The target is a Rieske domain-containing protein from an Acidobacteriota bacterium, and the sequence used here may be one domain of a longer chain. Rieske domains are best known for holding an iron-sulfur cluster through cysteine and histidine side chains.

Target sequence: MAEWVKVMELEAIPPEGGYALAGEEEILLVRDGQQVFAIGYLCSHQDMELEGGAREGGTWVCPHHGARFDLRTGEAVSMPAVDPVPVFPTRVEDGWVYVRLGGKP

The binder is a nanobody, a single antibody domain that mostly uses three loops, CDR1, CDR2 and CDR3, to reach its target. Residues in both chains are numbered sequentially along the sequence shown, not by an antibody scheme.

Starting binder: QVQLQESGGGLVQAGGSLRLSCTASGRLLIPAEWGWFRQAPGKEREFVATVIRPGGSTDYADSVKGRFTISRDNAKNTVYLQMNSLKPEDTAVYYCAATNFVPRGRRTPFLYWGQGTQVTVSS

Computed backbone of the complex, before any changes:
Amino acid sequence: MAEWVKVMELEAIPPEGGYALAGEEEILLVRDGQQVFAIGYLCSHQDMELEGGAREGGTWVCPHHGARFDLRTGEAVSMPAVDPVPVFPTRVEDGWVYVRLGGKP
Amino acid sequence: QVQLQESGGGLVQAGGSLRLSCTASGRLLIPAEWGWFRQAPGKEREFVATVIRPGGSTDYADSVKGRFTISRDNAKNTVYLQMNSLKPEDTAVYYCAATNFVPRGRRTPFLYWGQGTQVTVSS
């Protein structure tokens, strides 16, 4: 069964993102207005952290080598990354953000 | 609902040691950050120690550096505070705290708090 993890109030999640731990899954949370995206915390290129990068439209740009990932699908959309990162479903309920365990590329 | 339960408090003579534990229960998450705080009578609650994931970085209040050690056991979903060389000034109610989110470049507001355990250090 899928499990939902209570993470943080929506208003406390900055646009720059942050680190979340949902079960044993390390997650980057990214806020875009009233939407929150949850992707794997590590870039698929060299397993360096994605935190510290930037959102550009519907993509996240890795701070280390500029790899880009689609925030909805996790697909690598620019070099040097070729493999996707996991994506975790999110929901906002009563002002709180929840993330579902078991992200998939 | 996550609940935090502290244990290990008590009465100890100055110079002695105590080990506090705090276990998370309920609909369980492994916290991204654990913290210990304390509150002496008539004073505001103060920070004691924290440990974060990723990297396992720790931080301590200056007043306890070198005497207290925070650690965690993920398998038991438990955080510890080893308190050595205790002083009467360490007398307080000690609270554990936890949270699942660490915003970039700042400390996390703690979401969950224990009920507290009394530590009394006599002269």

Every structure and every effect on binding described here is a computer prediction, not a laboratory measurement.

The site on the target combines strand residues around V7, M8, Y19 and L21 with the loop from I13 to G17 and a second loop around E49 to G52. It is largely greasy, with acidic residues at its edges. In the starting model, CDR3 does most of the work. The binder's F101 sits among the target's V7, M8, I13, P14, G18, Y19 and L29, and its L111 packs against M8 and W96. The backbones of N100 and V102 pair with those of the target's L21 and Y19, and R104 lies against E51 and G52. From CDR1, I30 covers L21 and E24, while A32 meets Y19. From CDR2, R53 rests on L21 and P54 on Y19.

The first mutant has two edits, R to S at position 53 in CDR2 and R to L at position 104 in CDR3. R53 packs on the target's L21. R104 packs on E51 and G52, and its backbone hydrogen-bonds to E51. Together the edits are predicted to weaken binding greatly, so the starting design stays the best design so far. The model no longer settles on a reliable placement, which leaves no new contacts to read. A likely factor is that L has no positive charge to offer the acidic E51, but the two edits are not separated here.

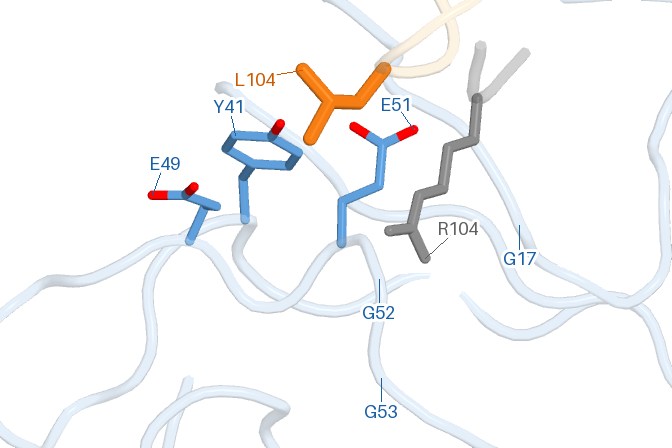
The R to L edit at position 104, with the old side chain in gray, the new one in orange and the target's G17, Y41, E49, E51, G52 and G53 in blue. In every panel, a dashed line is a polar contact in that particular model; the text follows the consensus of the predictions, so the two can differ.

The next mutant changes V to M at position 102 in CDR3. V102 pairs backbone to backbone with the target's Y19. Predicted affinity decreases sharply, and the edit is dropped. The binder's position becomes uncertain, so the fate of that pairing is unknown. M could in principle make the same backbone bond, so the contacts don't explain the result; the longer side chain may simply fit less well.

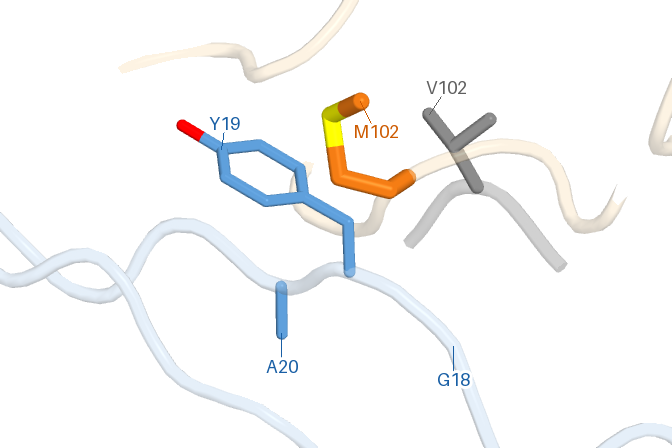
The V to M edit at position 102, shown with the target's G18, Y19 and A20.

Another mutant pairs I to M at position 30 in CDR1 with F to Y at position 101 in CDR3. I30 packs on the target's L21 and E24, and F101 is the residue surrounded by V7, M8, I13, P14, G18, Y19 and L29. This pair is predicted to bind far worse than the best design so far, which is kept. No dependable pose emerges. The hydroxyl that Y adds may be unwelcome in such greasy surroundings, though the change at position 30 could also contribute.

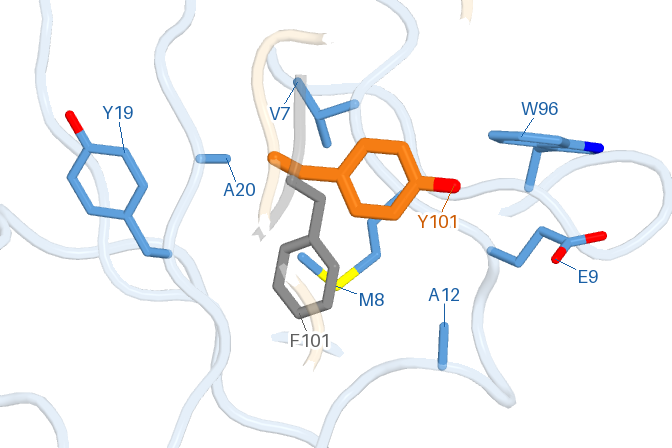
The F to Y edit at position 101, shown with the target's V7, M8, E9, A12, Y19, A20 and W96.

At position 103 in CDR3, P becomes R. P103 packs on the target's P14. The edit is predicted to diminish binding severely, and it isn't kept. The modelled complex loses its definition, so R103 has no contacts that can be trusted. R is much bulkier than P and carries a charge, and either property could be hard to fit beside P14.

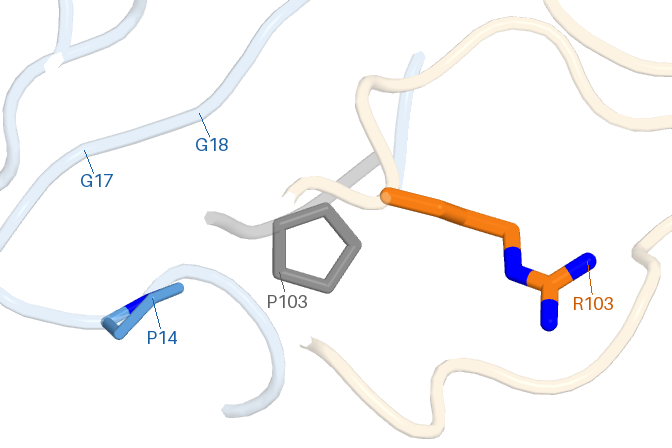
The P to R edit at position 103, shown with the target's P14, G17 and G18.

Position 101 is edited again, this time from F to W and with no other change. F101 has the same seven target neighbors as before, from V7 to L29. The mutant is predicted to bind much worse, and F stays. Where W101 would sit can't be said with any confidence. W is also aromatic but larger than F, so the probable problem is room.

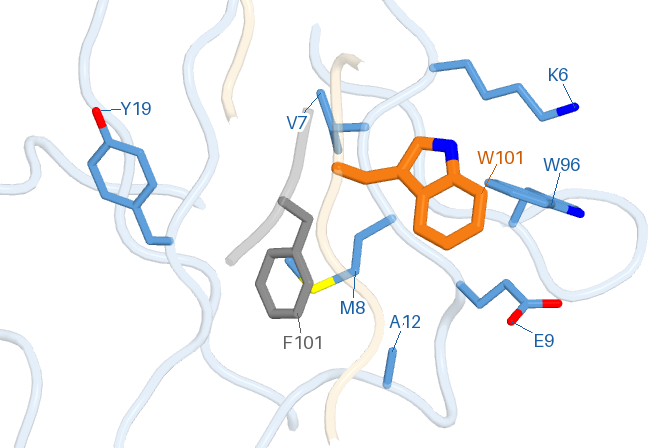
The F to W edit at position 101, shown with the target's K6, V7, M8, E9, A12, Y19 and W96.

L to R at position 111, near the end of CDR3, is the next edit. L111 packs on the target's M8 and W96. A large drop in predicted affinity follows, and L111 is retained. The prediction gives no firm docking for this mutant. Swapping a greasy side chain for a charged one next to M8 and W96 is a plausible cause.

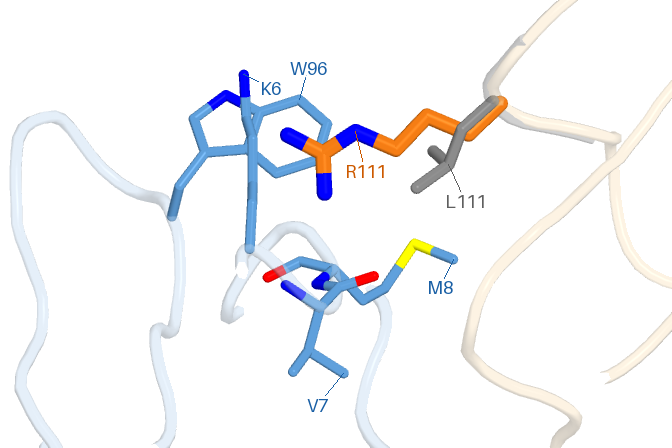
The L to R edit at position 111, shown with the target's K6, V7, M8 and W96.

A triple mutant combines R to V at position 27 in CDR1 with R to N at position 104 and Y to Q at position 112, both in CDR3. R27 has only slight contact with the target's E3 and W4, and Y112 only slight contact with K6. R104 has the larger role, packing on E51 and G52 with its backbone bonded to E51. Binding is predicted to be far weaker, and none of the three edits is carried forward. The pose is again unreliable. Two positive charges are lost near acidic target residues, which may matter, but the trial can't say which edit does the harm.

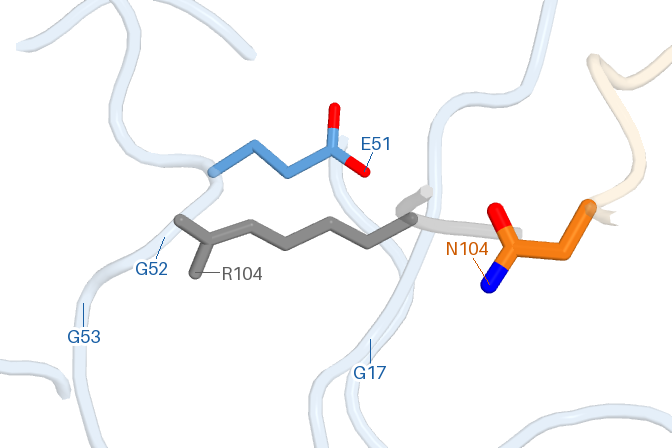
The R to N edit at position 104, shown with the target's G17, E51, G52 and G53.

Two CDR3 edits come next, T to V at position 99 and V to A at position 102. T99 grazes the target's M8, and V102 makes the backbone pairing with Y19. The double mutant is predicted to bind much worse than the best design so far, which remains the starting design. No new contact can be assigned, because the placement is not trustworthy. A is smaller than V and may leave a gap, but T99V is present too, so the cause stays open.

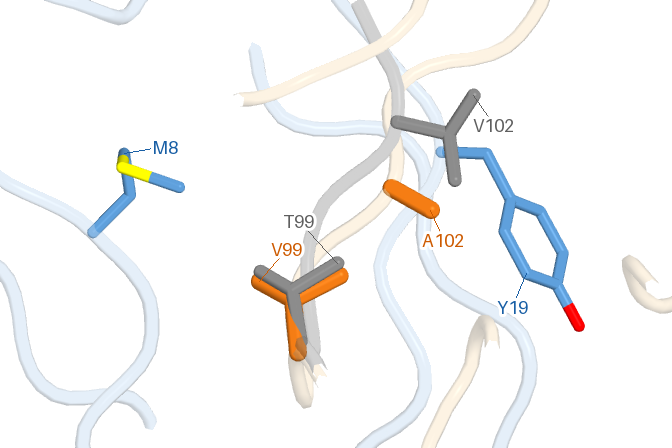
The T to V edit at position 99 and the V to A edit at position 102, shown with the target's M8 and Y19.

At position 108 in CDR3, T changes to V. T108 touches the target's M8 only lightly. The edit is predicted to strengthen binding, and the T108V mutant becomes the best design so far. V108 now packs on M8. Elsewhere, R104 forms a salt bridge with E49, and its side chain hydrogen-bonds to the backbone of E51. A greasier side chain beside M8 is a reasonable explanation.

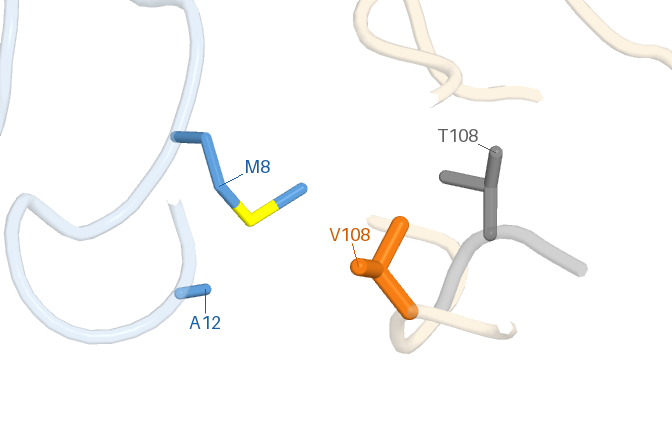
The T to V edit at position 108, shown with the target's M8 and A12.

V to A at position 102 is now tried by itself, on the design that carries V108. V102 still pairs through its backbone with the target's Y19. Predicted affinity decreases by a large margin, so V102 stays. The complex has no well-defined pose. This isolates the edit: V102A is enough to cause a severe loss without T99V. Since A can also make backbone bonds, the smaller side chain is the likelier culprit.

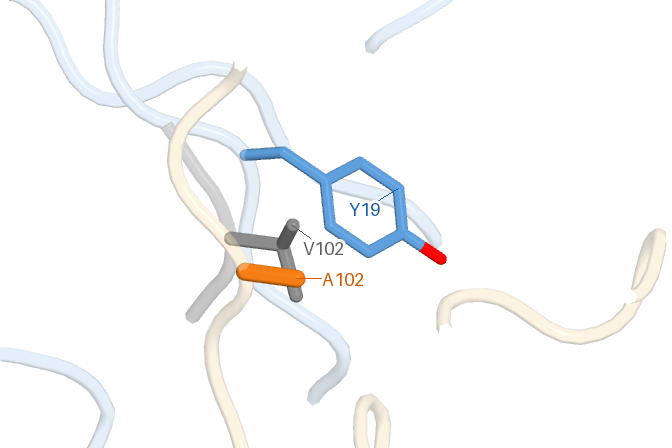
The V to A edit at position 102, shown with the target's Y19.

Position 103 is edited from P to S. P103 packs on the target's P14. This mutant is predicted to bind better, and S103 joins V108 in the best design so far. S103 keeps the packing on P14, and its side chain adds a hydrogen bond to the backbone of G17. L28 now packs on V5, while F101 and V102 both pack on Y19; A32 gives up its contact with L21. A small polar side chain appears to suit this spot, as it can bond to the loop without needing much space.

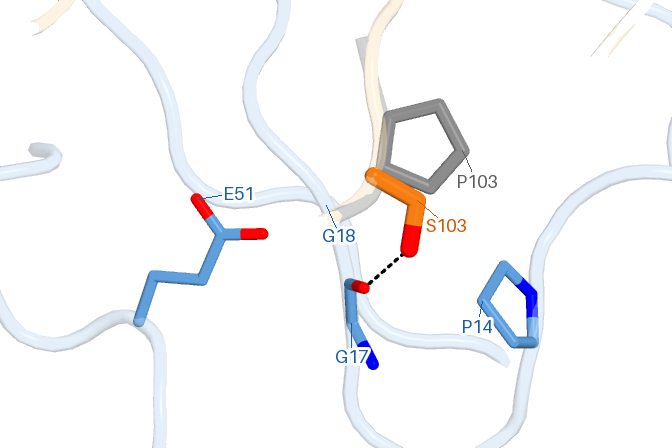
The P to S edit at position 103, shown with the target's P14, G17, G18 and E51.

A double mutant joins P to R at position 54 in CDR2 with L to I at position 111 in CDR3. P54 packs on the target's Y19 and Y41, and L111 on M8 and W96. The pair is predicted to boost binding, and both edits are carried forward. R54 keeps its two tyrosine neighbors, packs on E49 and forms salt bridges with E26 and E49. I111 holds the same contacts that L111 had, and R106 now packs on E16. The new charge pairing at R54 is the clearest visible gain, although the share of each edit isn't known.

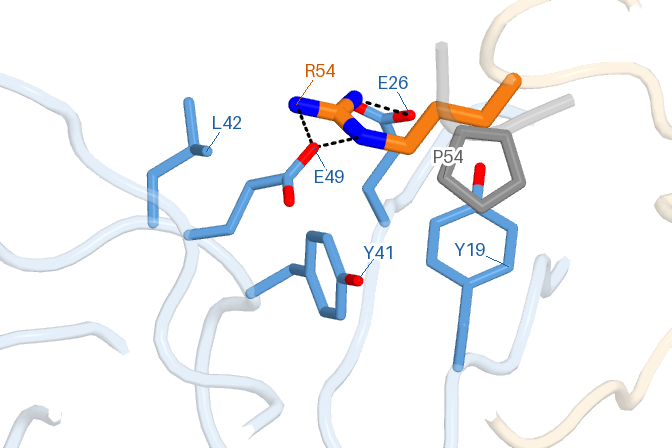
The P to R edit at position 54, shown with the target's Y19, E26, Y41, L42 and E49.

Three edits come together in the next mutant: L to F at position 29 and W to M at position 34, both in CDR1, and N to A at position 100 in CDR3. Neither L29 nor W34 has a steady contact with the target. N100 pairs backbone to backbone with the target's L21, and its side chain hydrogen-bonds to the backbone of K6. Predicted affinity increases, and all three edits enter the best design so far. A100 keeps the pairing with L21 but loses the bond to K6. L28 gains a backbone pairing with G23, and R106 no longer packs on E16. The contacts don't show which edit helps; they show only that the side-chain bond to K6 can be given up in this combination.

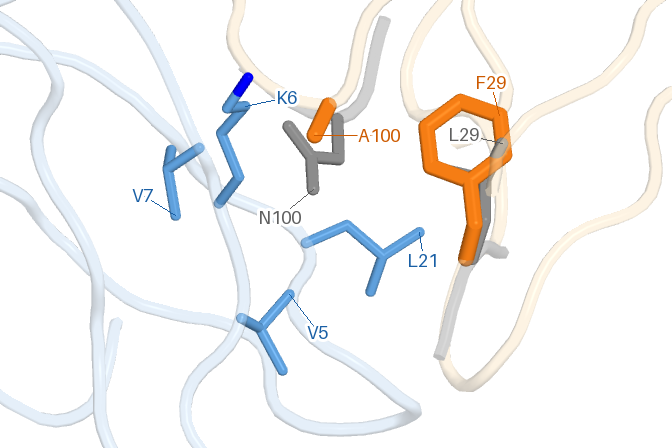
The L to F edit at position 29 and the N to A edit at position 100, shown with the target's V5, K6, V7 and L21.

Position 111 is then changed from I to A. I111 packs on the target's M8 and W96. The mutant is predicted to bind far worse, and I111 stays. A111 still reaches W96 but not M8. R54 stops packing on E49, F101 loses I13, and S103 loses its bond to the backbone of G17; a contact between A32 and L21 is the only gain. A is probably too small to fill the space that I occupies.

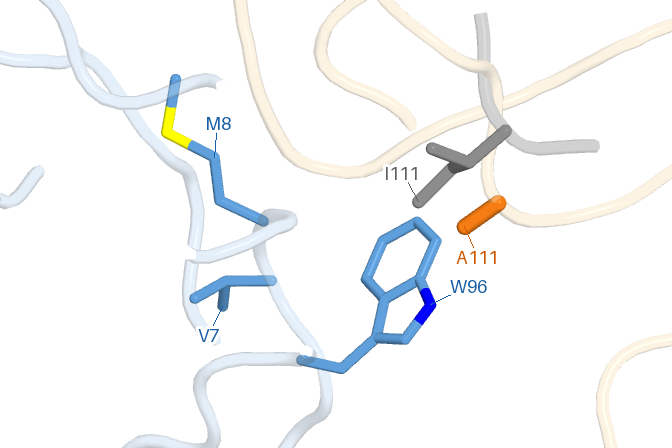
The I to A edit at position 111, shown with the target's V7, M8 and W96.

F to K at position 101 is the next edit. In the current design, F101 packs on the target's V7, M8, I13, P14, G18, Y19, A20 and L29. The edit is predicted to weaken binding drastically, and F101 is kept. The model offers no dependable position for K101. A charged, non-aromatic side chain is a poor match for this mostly greasy group of neighbors.

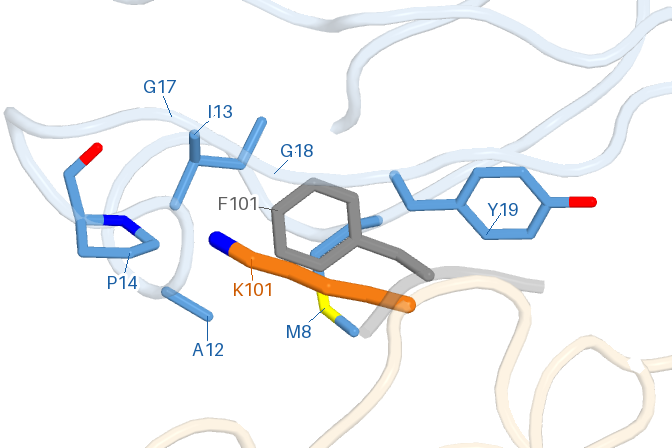
The F to K edit at position 101, shown with the target's M8, A12, I13, P14, G17, G18 and Y19.

At position 28 in CDR1, L becomes H. L28 packs on the target's E3 and V5, and its backbone pairs with that of G23. Predicted affinity is essentially unchanged, so the edit isn't adopted and L28 stays. H28 keeps all of these contacts, adds a hydrogen bond to E3 and also packs on L101. Polar gains may be offset by the loss of a greasier side chain, but the contacts alone don't settle it.

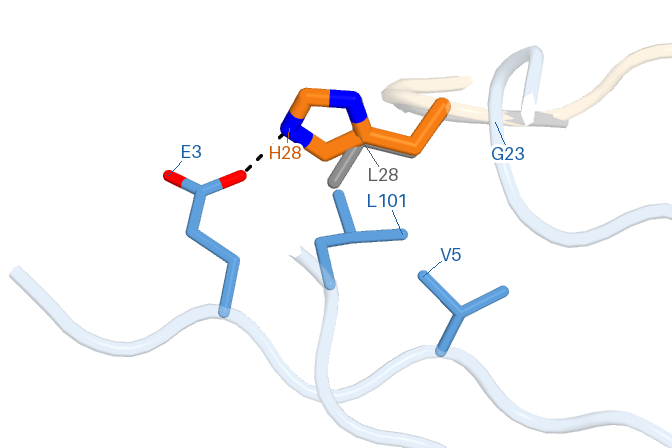
The L to H edit at position 28, shown with the target's E3, V5, G23 and L101.

Another double mutant takes R to Y at position 53 in CDR2 and R to L at position 106 in CDR3. R53 only brushes the target's L21. R106 packs on P14 and forms a salt bridge with E16. Binding is predicted to stay about level, and neither edit is carried forward. Y53 now packs on L21 and A100 on V7, while L106 has just a light touch on P14 and E16. The added packing may make up for the lost salt bridge, but the two effects can't be separated.

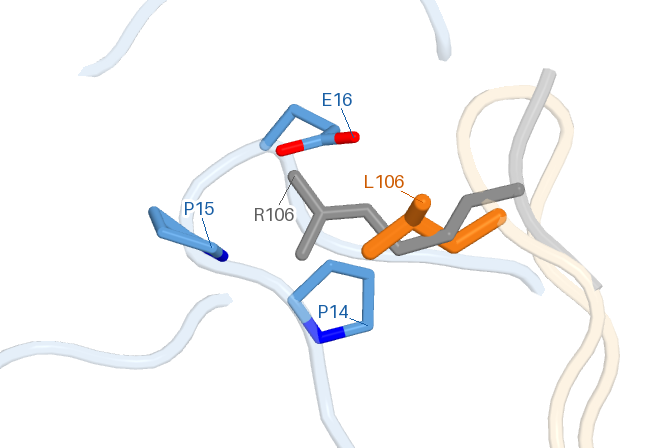
The R to L edit at position 106, shown with the target's P14, P15 and E16.

The next mutant has P to I at position 31 in CDR1 and F to W at position 101. P31 makes slight contact with the target's L21, and F101 has its eight neighbors from V7 to L29. Together the edits are predicted to diminish binding greatly, and the best design so far is unchanged. No convincing pose is found. The size of W is again a likely obstacle, in line with the earlier mutant that had this edit alone; the effect of P31I remains unknown.

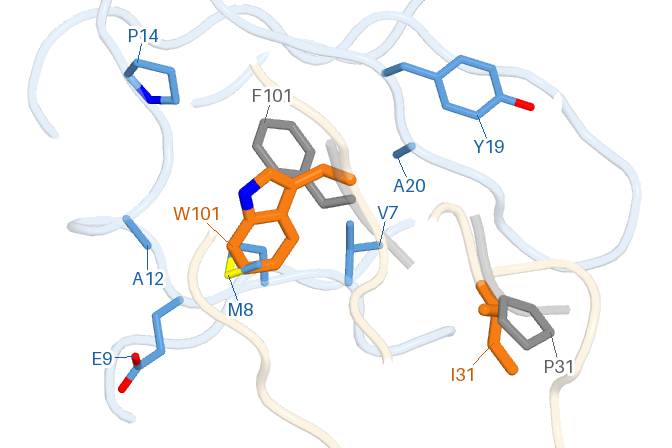
The P to I edit at position 31 and the F to W edit at position 101, shown with the target's V7, M8, E9, A12, P14, Y19 and A20.

At position 30 in CDR1, I changes to Y. I30 packs on the target's L21, G23 and E24. The mutant is predicted to bind much worse, and I30 remains. Y30 still packs on G23 and E24 and gains a hydrogen bond to E24, but it loses L21. F101 picks up G17 and loses Y19, and R54 no longer packs on E49. The new polar bond seems not to repay the lost greasy contact with L21.

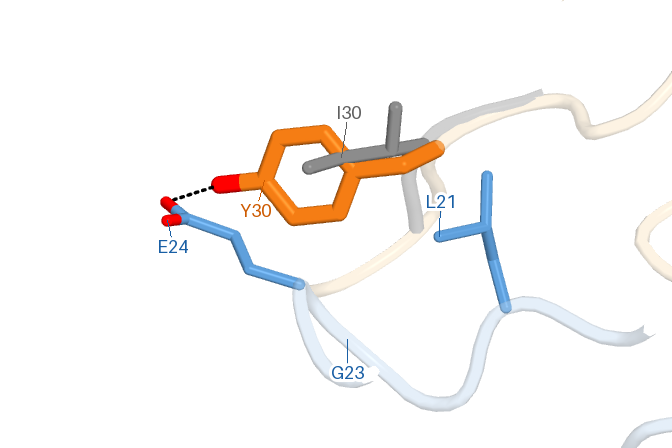
The I to Y edit at position 30, shown with the target's L21, G23 and E24.

The overall best is therefore the design reached with L29F, W34M and N100A, which also carries T108V, P103S, P54R and L111I. It is predicted to bind far better than the starting design, and its modelled interface is confident.

Final binder: QVQLQESGGGLVQAGGSLRLSCTASGRLFIPAEMGWFRQAPGKEREFVATVIRRGGSTDYADSVKGRFTISRDNAKNTVYLQMNSLKPEDTAVYYCAATAFVSRGRRVPFIYWGQGTQVTVSS

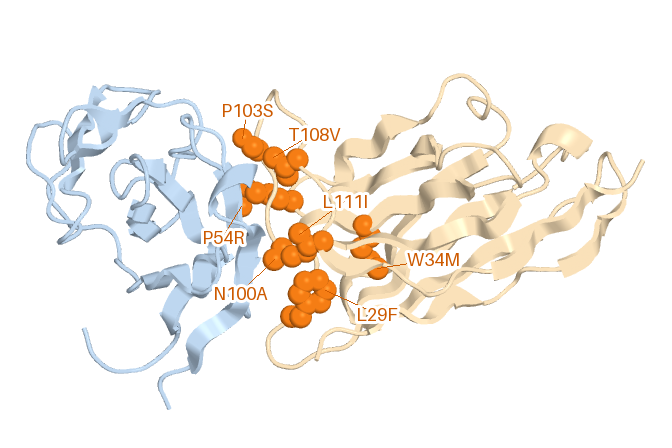
The whole final complex, with the target in pale blue, the binder in pale orange and the side chains that differ from the start as orange spheres.

For this target, the predictions favor a greasy CDR3 core with charged and polar contacts around it. Position 101 is the center, and F is the side chain to keep: W fails alone, K fails alone, and Y fails alongside I30M. Position 111 wants a mid-sized greasy residue. L and I both serve, while R and A are each predicted to be very costly. V is favored at position 102, where both the larger M and the smaller A do badly even though the listed bond to the target's Y19 runs through the backbone. V at position 108 is predicted to help, although its contact with M8 is not among the main ones in the final model.

Around this core, position 103 favors a small residue, with S better than P and R strongly disfavored. The target's acidic residues reward positive charge in some places. R54 faces E26 and E49, and R104 faces E49 and E51. Both mutants that replace R104 fare badly, but each carries other edits, so its importance is likely rather than shown. R106 pairs with E16, yet its loss is tolerated when R53Y comes with it.

In CDR1, I at position 30 is favored for covering L21; Y fails alone, and M fails together with F101Y. Position 28 is more forgiving, with L and H about equal. At position 100 the backbone pairing with L21 persists when N becomes A, so the side chain there may matter less. L29F and W34M come as part of a helpful trio, with no steady target contact before or after to explain their part. Overall, the predictions advise against oversized or charged residues in the greasy center, against trimming the side chains that fill it, and against trading a greasy contact for a single new hydrogen bond.